Side-chain swaps in a nanobody directed at a Salvia divinorum pentatricopeptide repeat protein

The surface covered by the nanobody lay near the C-terminal end of the target sequence, where helices and adjoining loops presented hydrophobic side chains among charged ones. The target was a chloroplastic-like pentatricopeptide repeat-containing protein from Salvia divinorum, possibly a single domain of it. All structures and effects on binding described here were computed, and none was measured.

Target sequence: MANKGCLPDVVTYTVLIAALCEEGRMGEAKDMMTQMANKGCLPNSVTYNVFVQGLLKRNKTDDAILLLKEMDARGGCTLNATTILMLSEPLRREGKDSVIFDVVIKLLPKKV

Starting nanobody sequence: EVQLAESGGGLVEPGGSLRLSCAASGRISSVYIEGWGRQAPGKQRELVATIIQGEEPAYVDSVKGRFTISRDNAKNTVYLQMNSLKPEDTAVYYCNALGRLSSGRYYNSWGQGTQVTVSS

This is the structural model for those sequences.
Amino acid sequence: MANKGCLPDVVTYTVLIAALCEEGRMGEAKDMMTQMANKGCLPNSVTYNVFVQGLLKRNKTDDAILLLKEMDARGGCTLNATTILMLSEPLRREGKDSVIFDVVIKLLPKKV
Amino acid sequence: EVQLAESGGGLVEPGGSLRLSCAASGRISSVYIEGWGRQAPGKQRELVATIIQGEEPAYVDSVKGRFTISRDNAKNTVYLQMNSLKPEDTAVYYCNALGRLSSGRYYNSWGQGTQVTVSS
């Protein structure tokens, strides 16, 4: 679904979310993501990947898993290779929980 | 059980190149994510390259532009081409694969490692 006509646009929101993550302001980044969605500016793959990466850099693994579940529920978004690289250590540590694997597998880019 | 067998390590001069290979065997149904990690003396193992089905590879900053991960689907083999090697690349290199067994269970496997030594 296209984010036509939203102001600020999805790129602007994504840059702001990235900046808040860099400053460690994860609650404000989540509020920003909620705000953009409420204004009809839907988060896209880039938005989710940026935020998941930000959470993982701050060792907020549980929050990252919740965001991955939200990403899956919204649909139409996929993980990029950088996010997968960052998830490899949490996935290895969590080794017992197939729910994490199921969510990640659903979010991989499709072949063709 | 999935077994990963690395090969191609060795001793090389700075600026040299090596190509690592990782062959997978076992009762594998699907391979979703593959990668290479390394463990330098006195340090924790770090994943340095990954590749996912239908996506571009990703690398940590310290190896970008020098290392290339690729796969040969016919041989079920993953490669790490390492160019412009530096002494700080000295480590045991391990391949990693995440996938699904024929039983339906997920697996996350590491190989036994291959030594890469870059001596000045």
């Amino acid at each position: 679904m296209a984010n036509k006509g939203c102001l600020p646009d999805v790129v602007t929101y994504t840059v702001l979310i990235a900046a808040l993550c860099e400053e460690g302001r994860m609650g404000e980044a989540k509020d920003m993501m909620t705000q953009m969605a409420n204004k009809g500016c839907l988060p896209n793959s880039v938005t989710y990947n940026v935020f998941v990466q930000g959470l993982l850099k701050r060792n907020k693994t549980d929050d990252a898993i919740l965001l991955l579940k939200e990403m899956d529920a919204r649909g139409g978004c996929t993980l990029n290779a950088t996010t997968i690289l960052m998830l490899s250590e949490p996935l290895r540590r969590e080794g017992k929980d197939s729910v994490i694997f199921d969510v990640v597998i659903k979010l991989l880019p499709k072949k063709v | 059980e999935v077994q990963l067998a690395e090969s191609g390590g060795g001793l090389v001069e700075p600026g040299g190149s090596l190509r690592l290979s990782c062959a997978a065997s076992g009762r594998i149904s699907s391979v979703y994510i593959e990668g290479w990690g390394r463990q330098a003396p006195g340090k924790q193992r770090e994943l340095v390259a990954t590749i996912i089905q239908g996506e571009e590879p990703a690398y940590v900053d310290s190896v970008k532009g020098r290392f290339t991960i690729s796969r040969d689907n016919a041989k079920n083999t993953v490669y790490l081409q390492m160019n412009s090697l530096k002494p700080e690349d000295t480590a045991v290199y391990y391949c990693n694969a995440l996938g699904r067994l024929s039983s339906g269970r997920y697996y996350n496997s590491w190989g036994q490692g291959t030594q890469v030594t870059v001596s000045s």

Residues were numbered sequentially along each chain, without an antibody numbering scheme. Every swap was made in the binder's parent sequence, meaning the best design up to that point.

The first design combined Gly54→Ser in CDR2 with Tyr106→Ser in CDR3. Gly54 had no lasting target contact, while Tyr106 lay against target Phe101 and Ile105 and hydrogen-bonded to Asp102. For predicted binding, the pair was neutral, and the parent sequence was kept. Ser54 made no steady contact and Ser106 retained only Phe101, suggesting that the tyrosine's other interactions were dispensable.

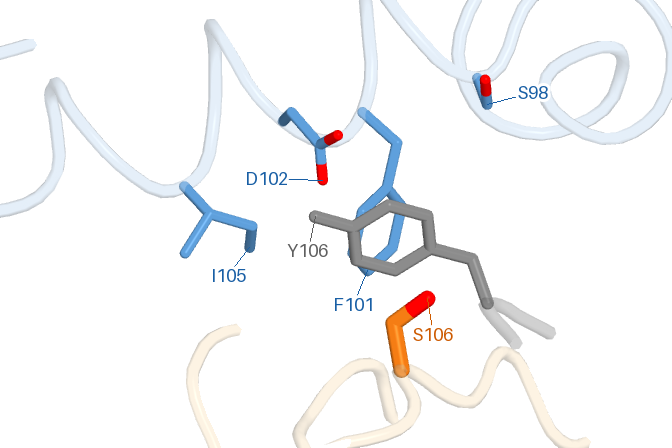
Tyr106→Ser beside target Phe101, Asp102 and Ile105, with the old side chain in gray, the new one in orange and target residues in blue. Each close-up shows one of several predicted models, with close polar atoms joined by dashes; some don't hold up in repeat predictions, and the text doesn't count them.

The next design carried Tyr32→Leu and Ile33→Phe in CDR1, with Thr50→Trp and Ala58→Lys in CDR2. On the target, Tyr32 had touched Ile105 and Leu108, Ile33 had touched Ile84, Thr50 had met Leu85, and Ala58 had met Ala81 and Leu85. As a result of these swaps, much predicted affinity was lost. No reliable binding arrangement emerged. Three side chains had grown against the same helix, so crowding was a plausible cause.

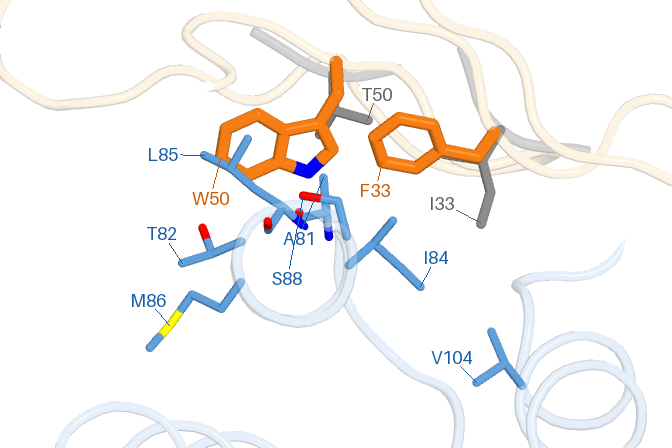
Thr50→Trp and Ile33→Phe, overlaid on the parent's pose, near target Ala81, Ile84, Leu85 and Ser88.

Tyr32→Phe and Ala58→Gly trimmed the residues facing target Ile105 and Leu108, and Ala81 and Leu85, respectively. This design's predicted affinity was far lower than that of the parent sequence. The complex could not be modelled with confidence. Only a hydroxyl and a methyl group had been removed, so at least one apparently mattered, perhaps for packing or loop shape.

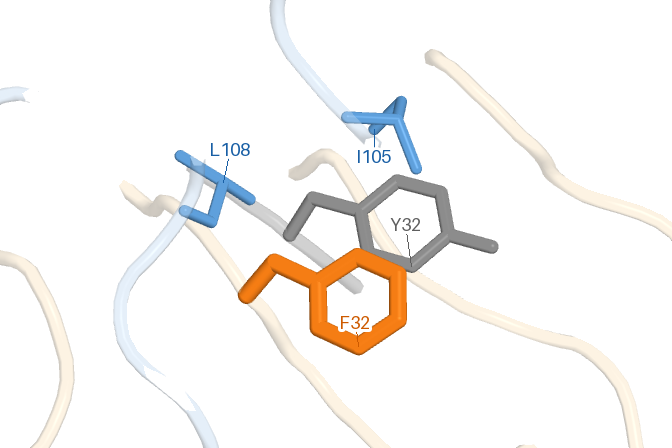
Tyr32→Phe beside target Ile105 and Leu108.

Ile33→Tyr was paired with Glu56→His in CDR2. Ile33 had rested on target Ile84, and Glu56 had grazed Ala81. Predicted affinity afterwards stood far below that of the parent sequence. The model again found no dependable placement. An aromatic ring may have been too bulky at position 33, although the histidine could also have been responsible.

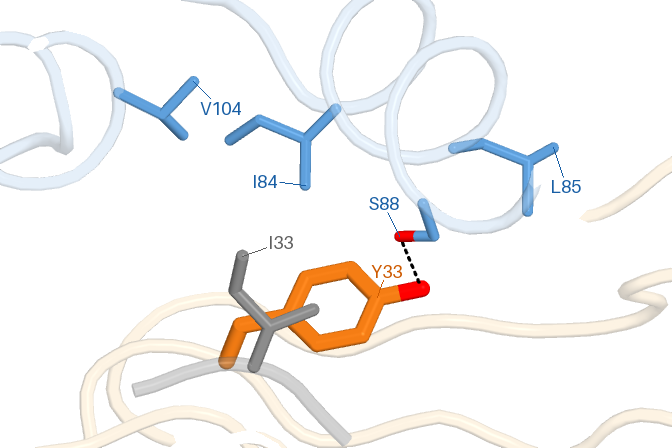
Ile33→Tyr near target Ile84, Leu85, Ser88 and Val104.

Another design joined Ile52→Leu and Gln53→Gly in CDR2 to Tyr106→Ala and Asn108→Asp in CDR3. Ile52 had contacted target Ile84 and Pro109, Gln53 had met Lys111, and Tyr106 had engaged Phe101, Asp102 and Ile105, while Asn108 only brushed Leu91, Arg92 and Phe101. In terms of modelled binding, the set was neutral and was not adopted. Leu52 additionally reached target Asn80 and Ala81, and Asp108 formed a salt bridge with Arg92. These gains may have been offset, since Gly53 and Ala106 made little or no contact, binder Thr50 left target Leu85, and binder Glu46 approached the like-charged target Glu89.

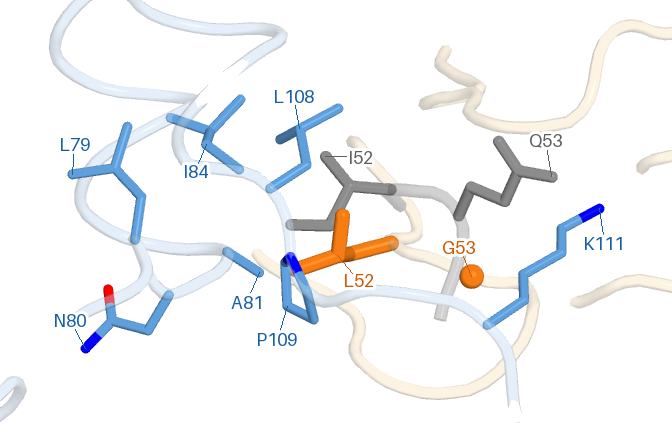
Ile52→Leu and Gln53→Gly near target Ala81, Ile84, Pro109 and Lys111.

Pro57→Ala altered a CDR2 residue that skimmed target Ala81, and Tyr106→Lys replaced the ring beside target Phe101, Asp102 and Ile105. With these swaps, predicted affinity was gained, and the design became the parent sequence. Lys106 kept the Phe101 contact and formed a salt bridge with Asp102, while Ala57 remained marginal. The charge pair may have helped, but so might the backbone freedom gained by removing a proline.

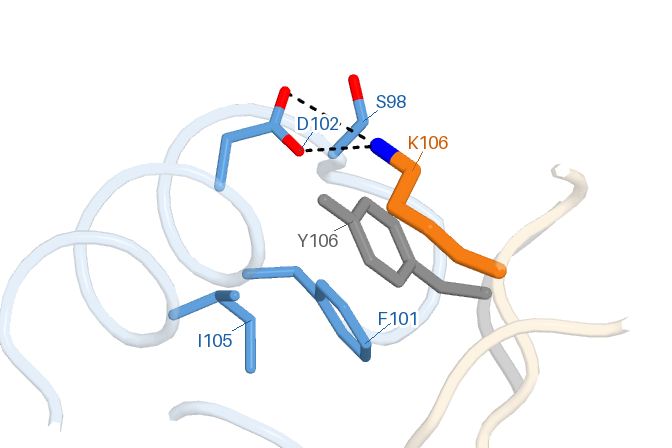
Tyr106→Lys beside target Phe101, Asp102 and Ile105.

Thr50→Ser and Ile52→Tyr followed. In the new parent sequence, Thr50 touched target Leu85, and Ile52 touched Ala81 and Ile84. Modelled affinity was far lower than the parent's. Ser50 still met Leu85 and Tyr52 lay against Ile84 and Pro109, but binder Glu56 lost its contact with target Asn80 and its hydrogen bond to the Ala81 backbone. The larger ring may have displaced this part of CDR2.

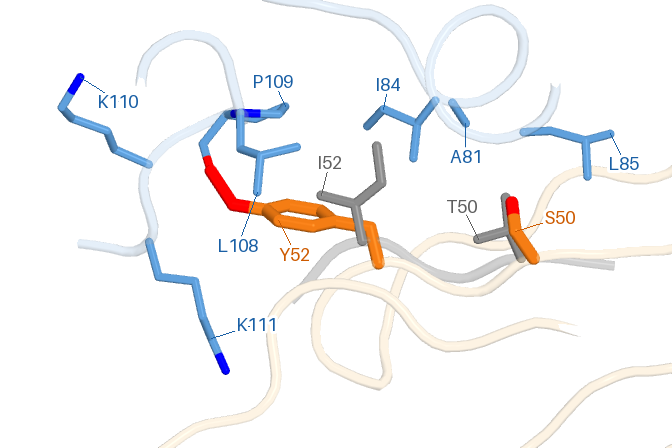
Ile52→Tyr and Thr50→Ser near target Ala81, Ile84, Leu85 and Pro109.

Gln53→Leu and Glu56→Met made two CDR2 positions hydrophobic. Gln53 had contacted target Leu108 and Lys111, and Glu56 had lain against Asn80 and Ala81, hydrogen-bonding to the latter's backbone. Expected affinity stood below that of the parent sequence. Both new residues met only target Pro109, Leu53 faintly. Methionine could not reproduce the carboxylate's hydrogen bond, a likely contributor to the decline.

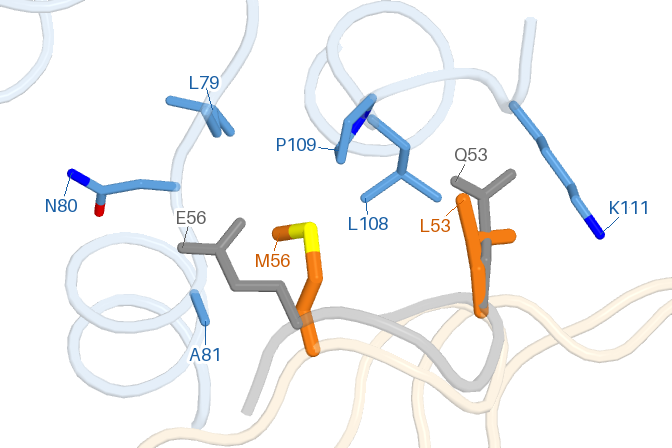
Glu56→Met and Gln53→Leu near target Asn80, Ala81, Pro109 and Lys111.

Ile52→Asp and Gln53→Asp placed acids at the positions facing target Ala81 and Ile84, and Leu108 and Lys111. As far as predicted binding went, the pair was strongly detrimental. Asp53 formed a salt bridge with Lys111, but Asp52 kept only Ile84, and binder Glu56 disengaged from target Asn80 and Ala81. Placing a charge against a hydrophobic patch probably cost more than the salt bridge returned.

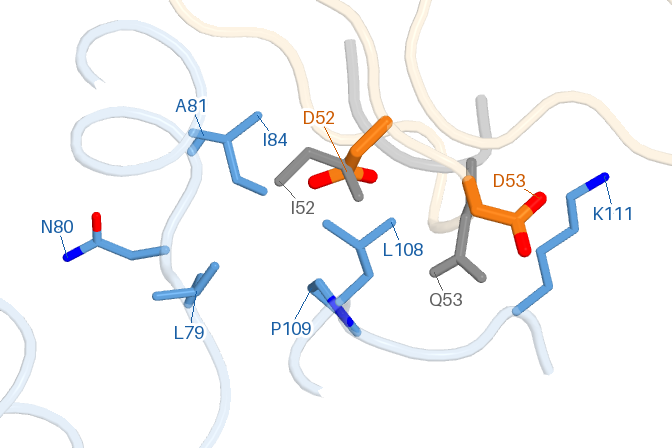
Ile52→Asp and Gln53→Asp near target Ala81, Ile84, Leu108 and Lys111.

The same two positions received Ile52→Leu and Gln53→Gly, together with Gly54→Asn and Lys106→Ala. Gly54 had no steady partner, whereas Lys106 touched target Phe101 and paired with Asp102. Predicted affinity was gained as a result, and this design became the parent sequence. Leu52 added target Pro109 to Ala81 and Ile84, Asn54 also met Pro109, and Gly53 made only faint contacts. Ala106 retained Phe101, while binder Arg100 took over the pairing with target Asp102. Fuller coverage of Pro109 may have helped. Leu52, Gly53 and Ala106 had appeared in an earlier neutral design, so their value seemed to depend on context.

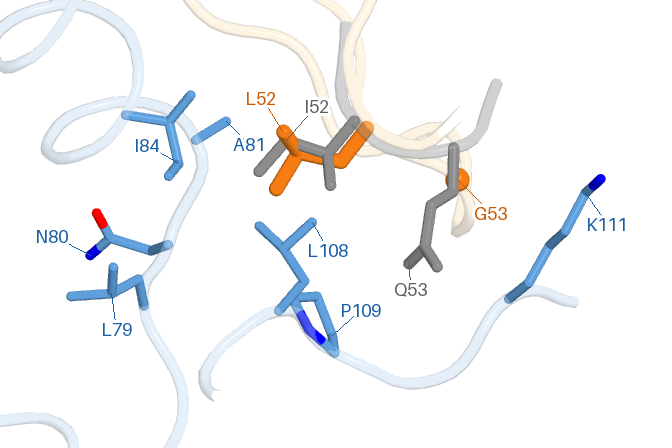
Ile52→Leu and Gln53→Gly beside target Ala81, Ile84, Leu108, Pro109 and Lys111.

Ile33→Leu, Thr50→Asn, Leu52→Gln and Asn54→His were then combined. On the target, Ile33 had covered Ile84 and Leu108, Thr50 had met Leu85, Leu52 had spanned Ala81, Ile84 and Pro109, and Asn54 had adjoined Pro109. Predicted affinity was far lower than for the parent sequence. No trustworthy complex was obtained. The amides at positions 50 and 52 were probably ill suited to their nonpolar partners, though no swap was tested alone.

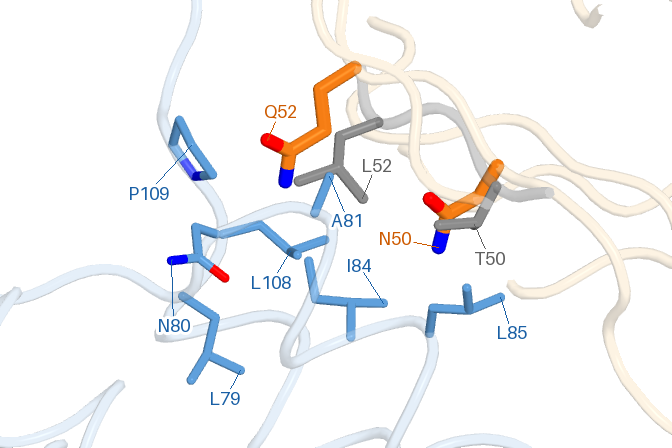
Leu52→Gln and Thr50→Asn near target Ala81, Ile84, Leu85 and Pro109.

In CDR3, Ser102→Leu changed a residue with no stable target contact, and Asn108→Asp changed one that hydrogen-bonded to the backbone of target Leu91. Modelled affinity stood above that of the parent sequence, and both swaps were carried forward. Leu102 stayed off the target, whereas Asp108 formed a salt bridge with Arg92 and lay against Phe101. Binder Val31 gained a backbone hydrogen bond to target Lys111, binder Leu98 moved from target Leu91 to Ile100, and binder Leu47 and Arg100 let go of target Ser88 and Asp102, respectively. The new salt bridge was the most direct explanation, although an indirect effect of Leu102 remained possible.

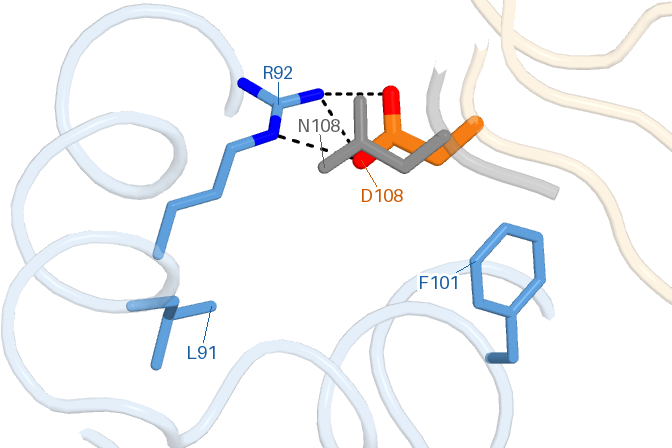
Asn108→Asp beside target Leu91, Arg92 and Phe101.

Arg105→Leu and Tyr107→Val also fell in CDR3, where Arg105 had no regular target partner and Tyr107 only brushed target Phe101. For predicted binding, the pair was detrimental. Neither new residue held a target contact. Binder Leu98 lost target Ile100 and binder Arg100 returned to target Asp102, suggesting that the loop had shifted.

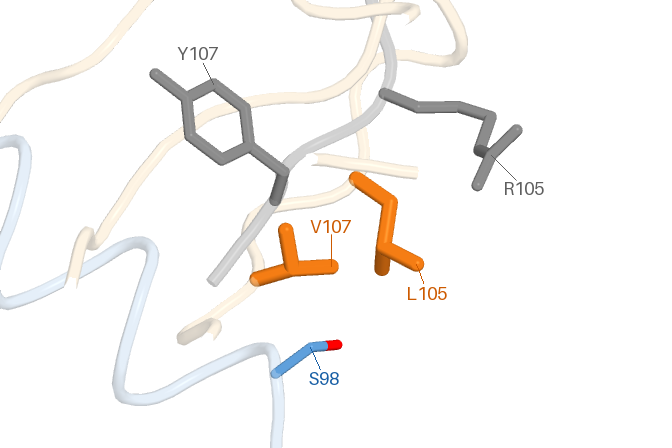
Tyr107→Val and Arg105→Leu, with target Ser98.

Glu55→Gly removed a CDR2 side chain then lacking steady target contact, and Asp108→Tyr replaced the acid that met target Arg92 and Phe101. With these swaps, a large amount of predicted affinity was lost. Gly55 stayed unengaged, while Tyr108 touched target Leu91, Arg92 and Phe101 and hydrogen-bonded to the Ser88 backbone. However, Arg92 lost both its salt bridge and a hydrogen bond from binder Asn96, and binder Leu98 left target Ile100. The ring's broader contact apparently did not compensate.

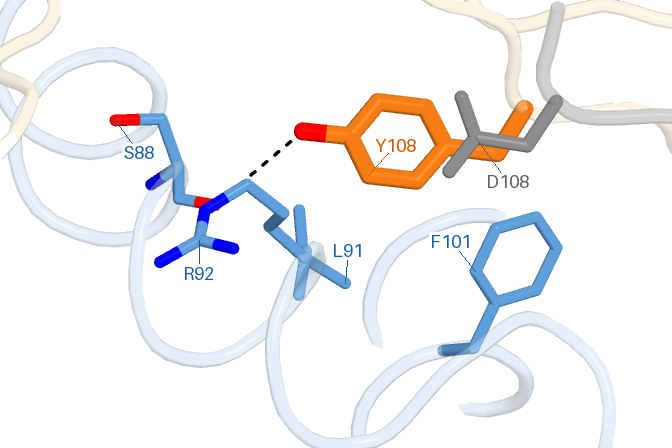
Asp108→Tyr near target Ser88, Leu91, Arg92 and Phe101.

Glu55→Gln and Tyr107→Ala again concerned peripheral residues, the first clear of the target and the second grazing its Phe101. Expected affinity was lower than that of the parent sequence. Neither replacement contacted the target steadily, and binder Leu98 once more lost target Ile100, although binder Asn54 reached target Val112. Direct contacts explained little here, but Tyr107 may have supported the shape of CDR3.

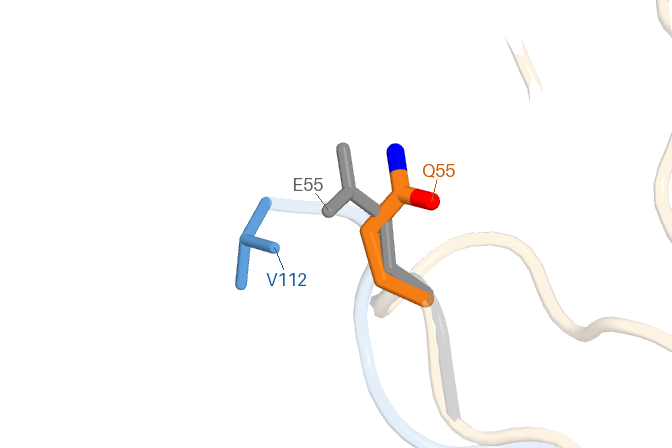
Glu55→Gln, with target Val112.

Val31→Ile in CDR1 was paired with Ala106→Pro. Val31 had made a backbone hydrogen bond to target Lys111, and Ala106 had rested on Phe101. Predicted affinity stood level with that of the parent sequence, which was retained. Ile31 only skimmed Lys111, while Pro106 preserved the Phe101 contact. Position 106 again appeared tolerant, and the hydrogen bond seemed inessential.

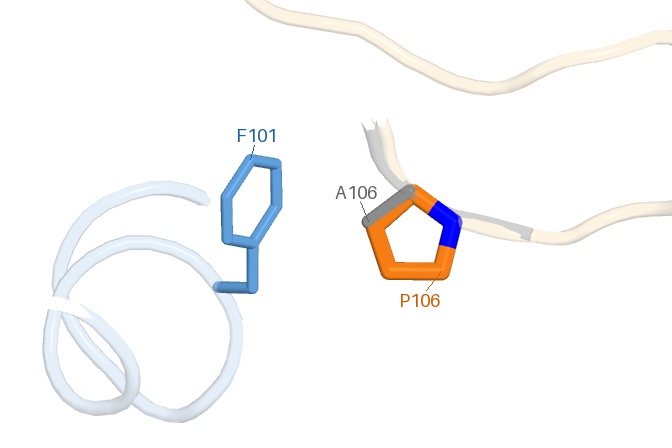
Ala106→Pro beside target Phe101.

Tyr107→Ile and Asp108→Thr replaced the tyrosine at the edge of target Phe101 and the acid engaging Arg92 and Phe101. As far as modelled binding went, these swaps were detrimental. Ile107 made no lasting contact, Thr108 merely brushed Arg92, and binder Leu98 again left target Ile100. The missing salt bridge and an altered loop could each have contributed.

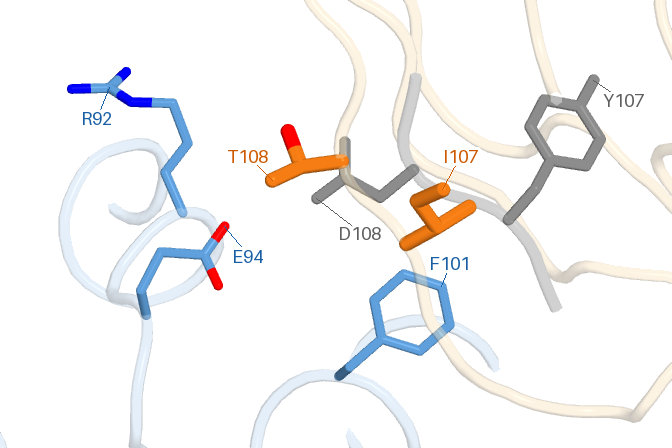
Asp108→Thr and Tyr107→Ile near target Arg92, Glu94 and Phe101.

Tyr32→Arg, Leu52→Phe, Tyr59→Phe and Ala106→Arg spanned all three CDRs. Tyr32 had lain against target Phe101, Ile105 and Leu108, and Leu52 against Ala81, Ile84, Leu108 and Pro109. Tyr59 had grazed target Leu85, and Ala106 had touched Phe101. As a result of the swaps, predicted affinity dropped sharply. Arg32 kept only a faint contact with Leu108, while Phe59 behaved much as before and Arg106 paired with target Asp102. Phe52 added target Asn80, but binder Val31, Asn54 and Glu56 lost their contacts with target Lys111, Pro109 and Asn80, respectively. Lost hydrophobic packing at position 32 and crowding at 52 were the likeliest causes.

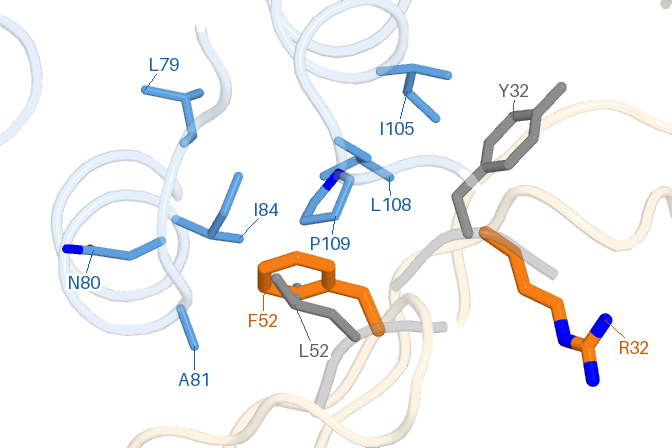
Leu52→Phe and Tyr32→Arg near target Ile84, Ile105, Leu108 and Pro109.

The best design overall was the one completed by Ser102→Leu and Asn108→Asp. It also differed from the start by Ile52→Leu, Gln53→Gly, Gly54→Asn, Pro57→Ala and Tyr106→Ala. Its interface was modelled with confidence, and its predicted binding was far better than that of the starting nanobody.

Final nanobody sequence: EVQLAESGGGLVEPGGSLRLSCAASGRISSVYIEGWGRQAPGKQRELVATILGNEEAAYVDSVKGRFTISRDNAKNTVYLQMNSLKPEDTAVYYCNALGRLLSGRAYDSWGQGTQVTVSS

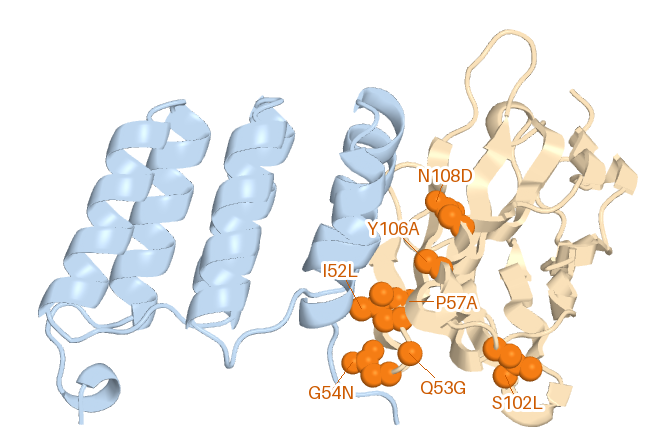
The final complex, with the target in pale blue, the binder in pale orange and side chains differing from the start as orange spheres.

Because swaps were always made in groups, preferences at single positions remained inferences. The predictions favored a closely fitted, largely hydrophobic interface, with binder Tyr32 against target Phe101, Ile105 and Leu108, binder Ile33 against target Ile84 and Leu108, and the small binder residues Thr50 and Ala58 over target Leu85. Position 52 was best served by an aliphatic side chain such as leucine, spanning target Ala81, Ile84, Leu108 and Pro109. Around this core, the predictions favored binder Glu56 at the target Ala81 backbone, binder Asn54 beside target Pro109, and binder Asp108 and Asn96 at target Arg92. They also favored keeping binder Tyr107, perhaps because it helped hold binder Leu98 against target Ile100, while position 106 accepted varied side chains. The changes to avoid, judging by the designs that carried them, were aromatic or polar residues at 52, added bulk at 33, 50 and 58, replacement of Tyr32, and loss of the acids at 56 and 108.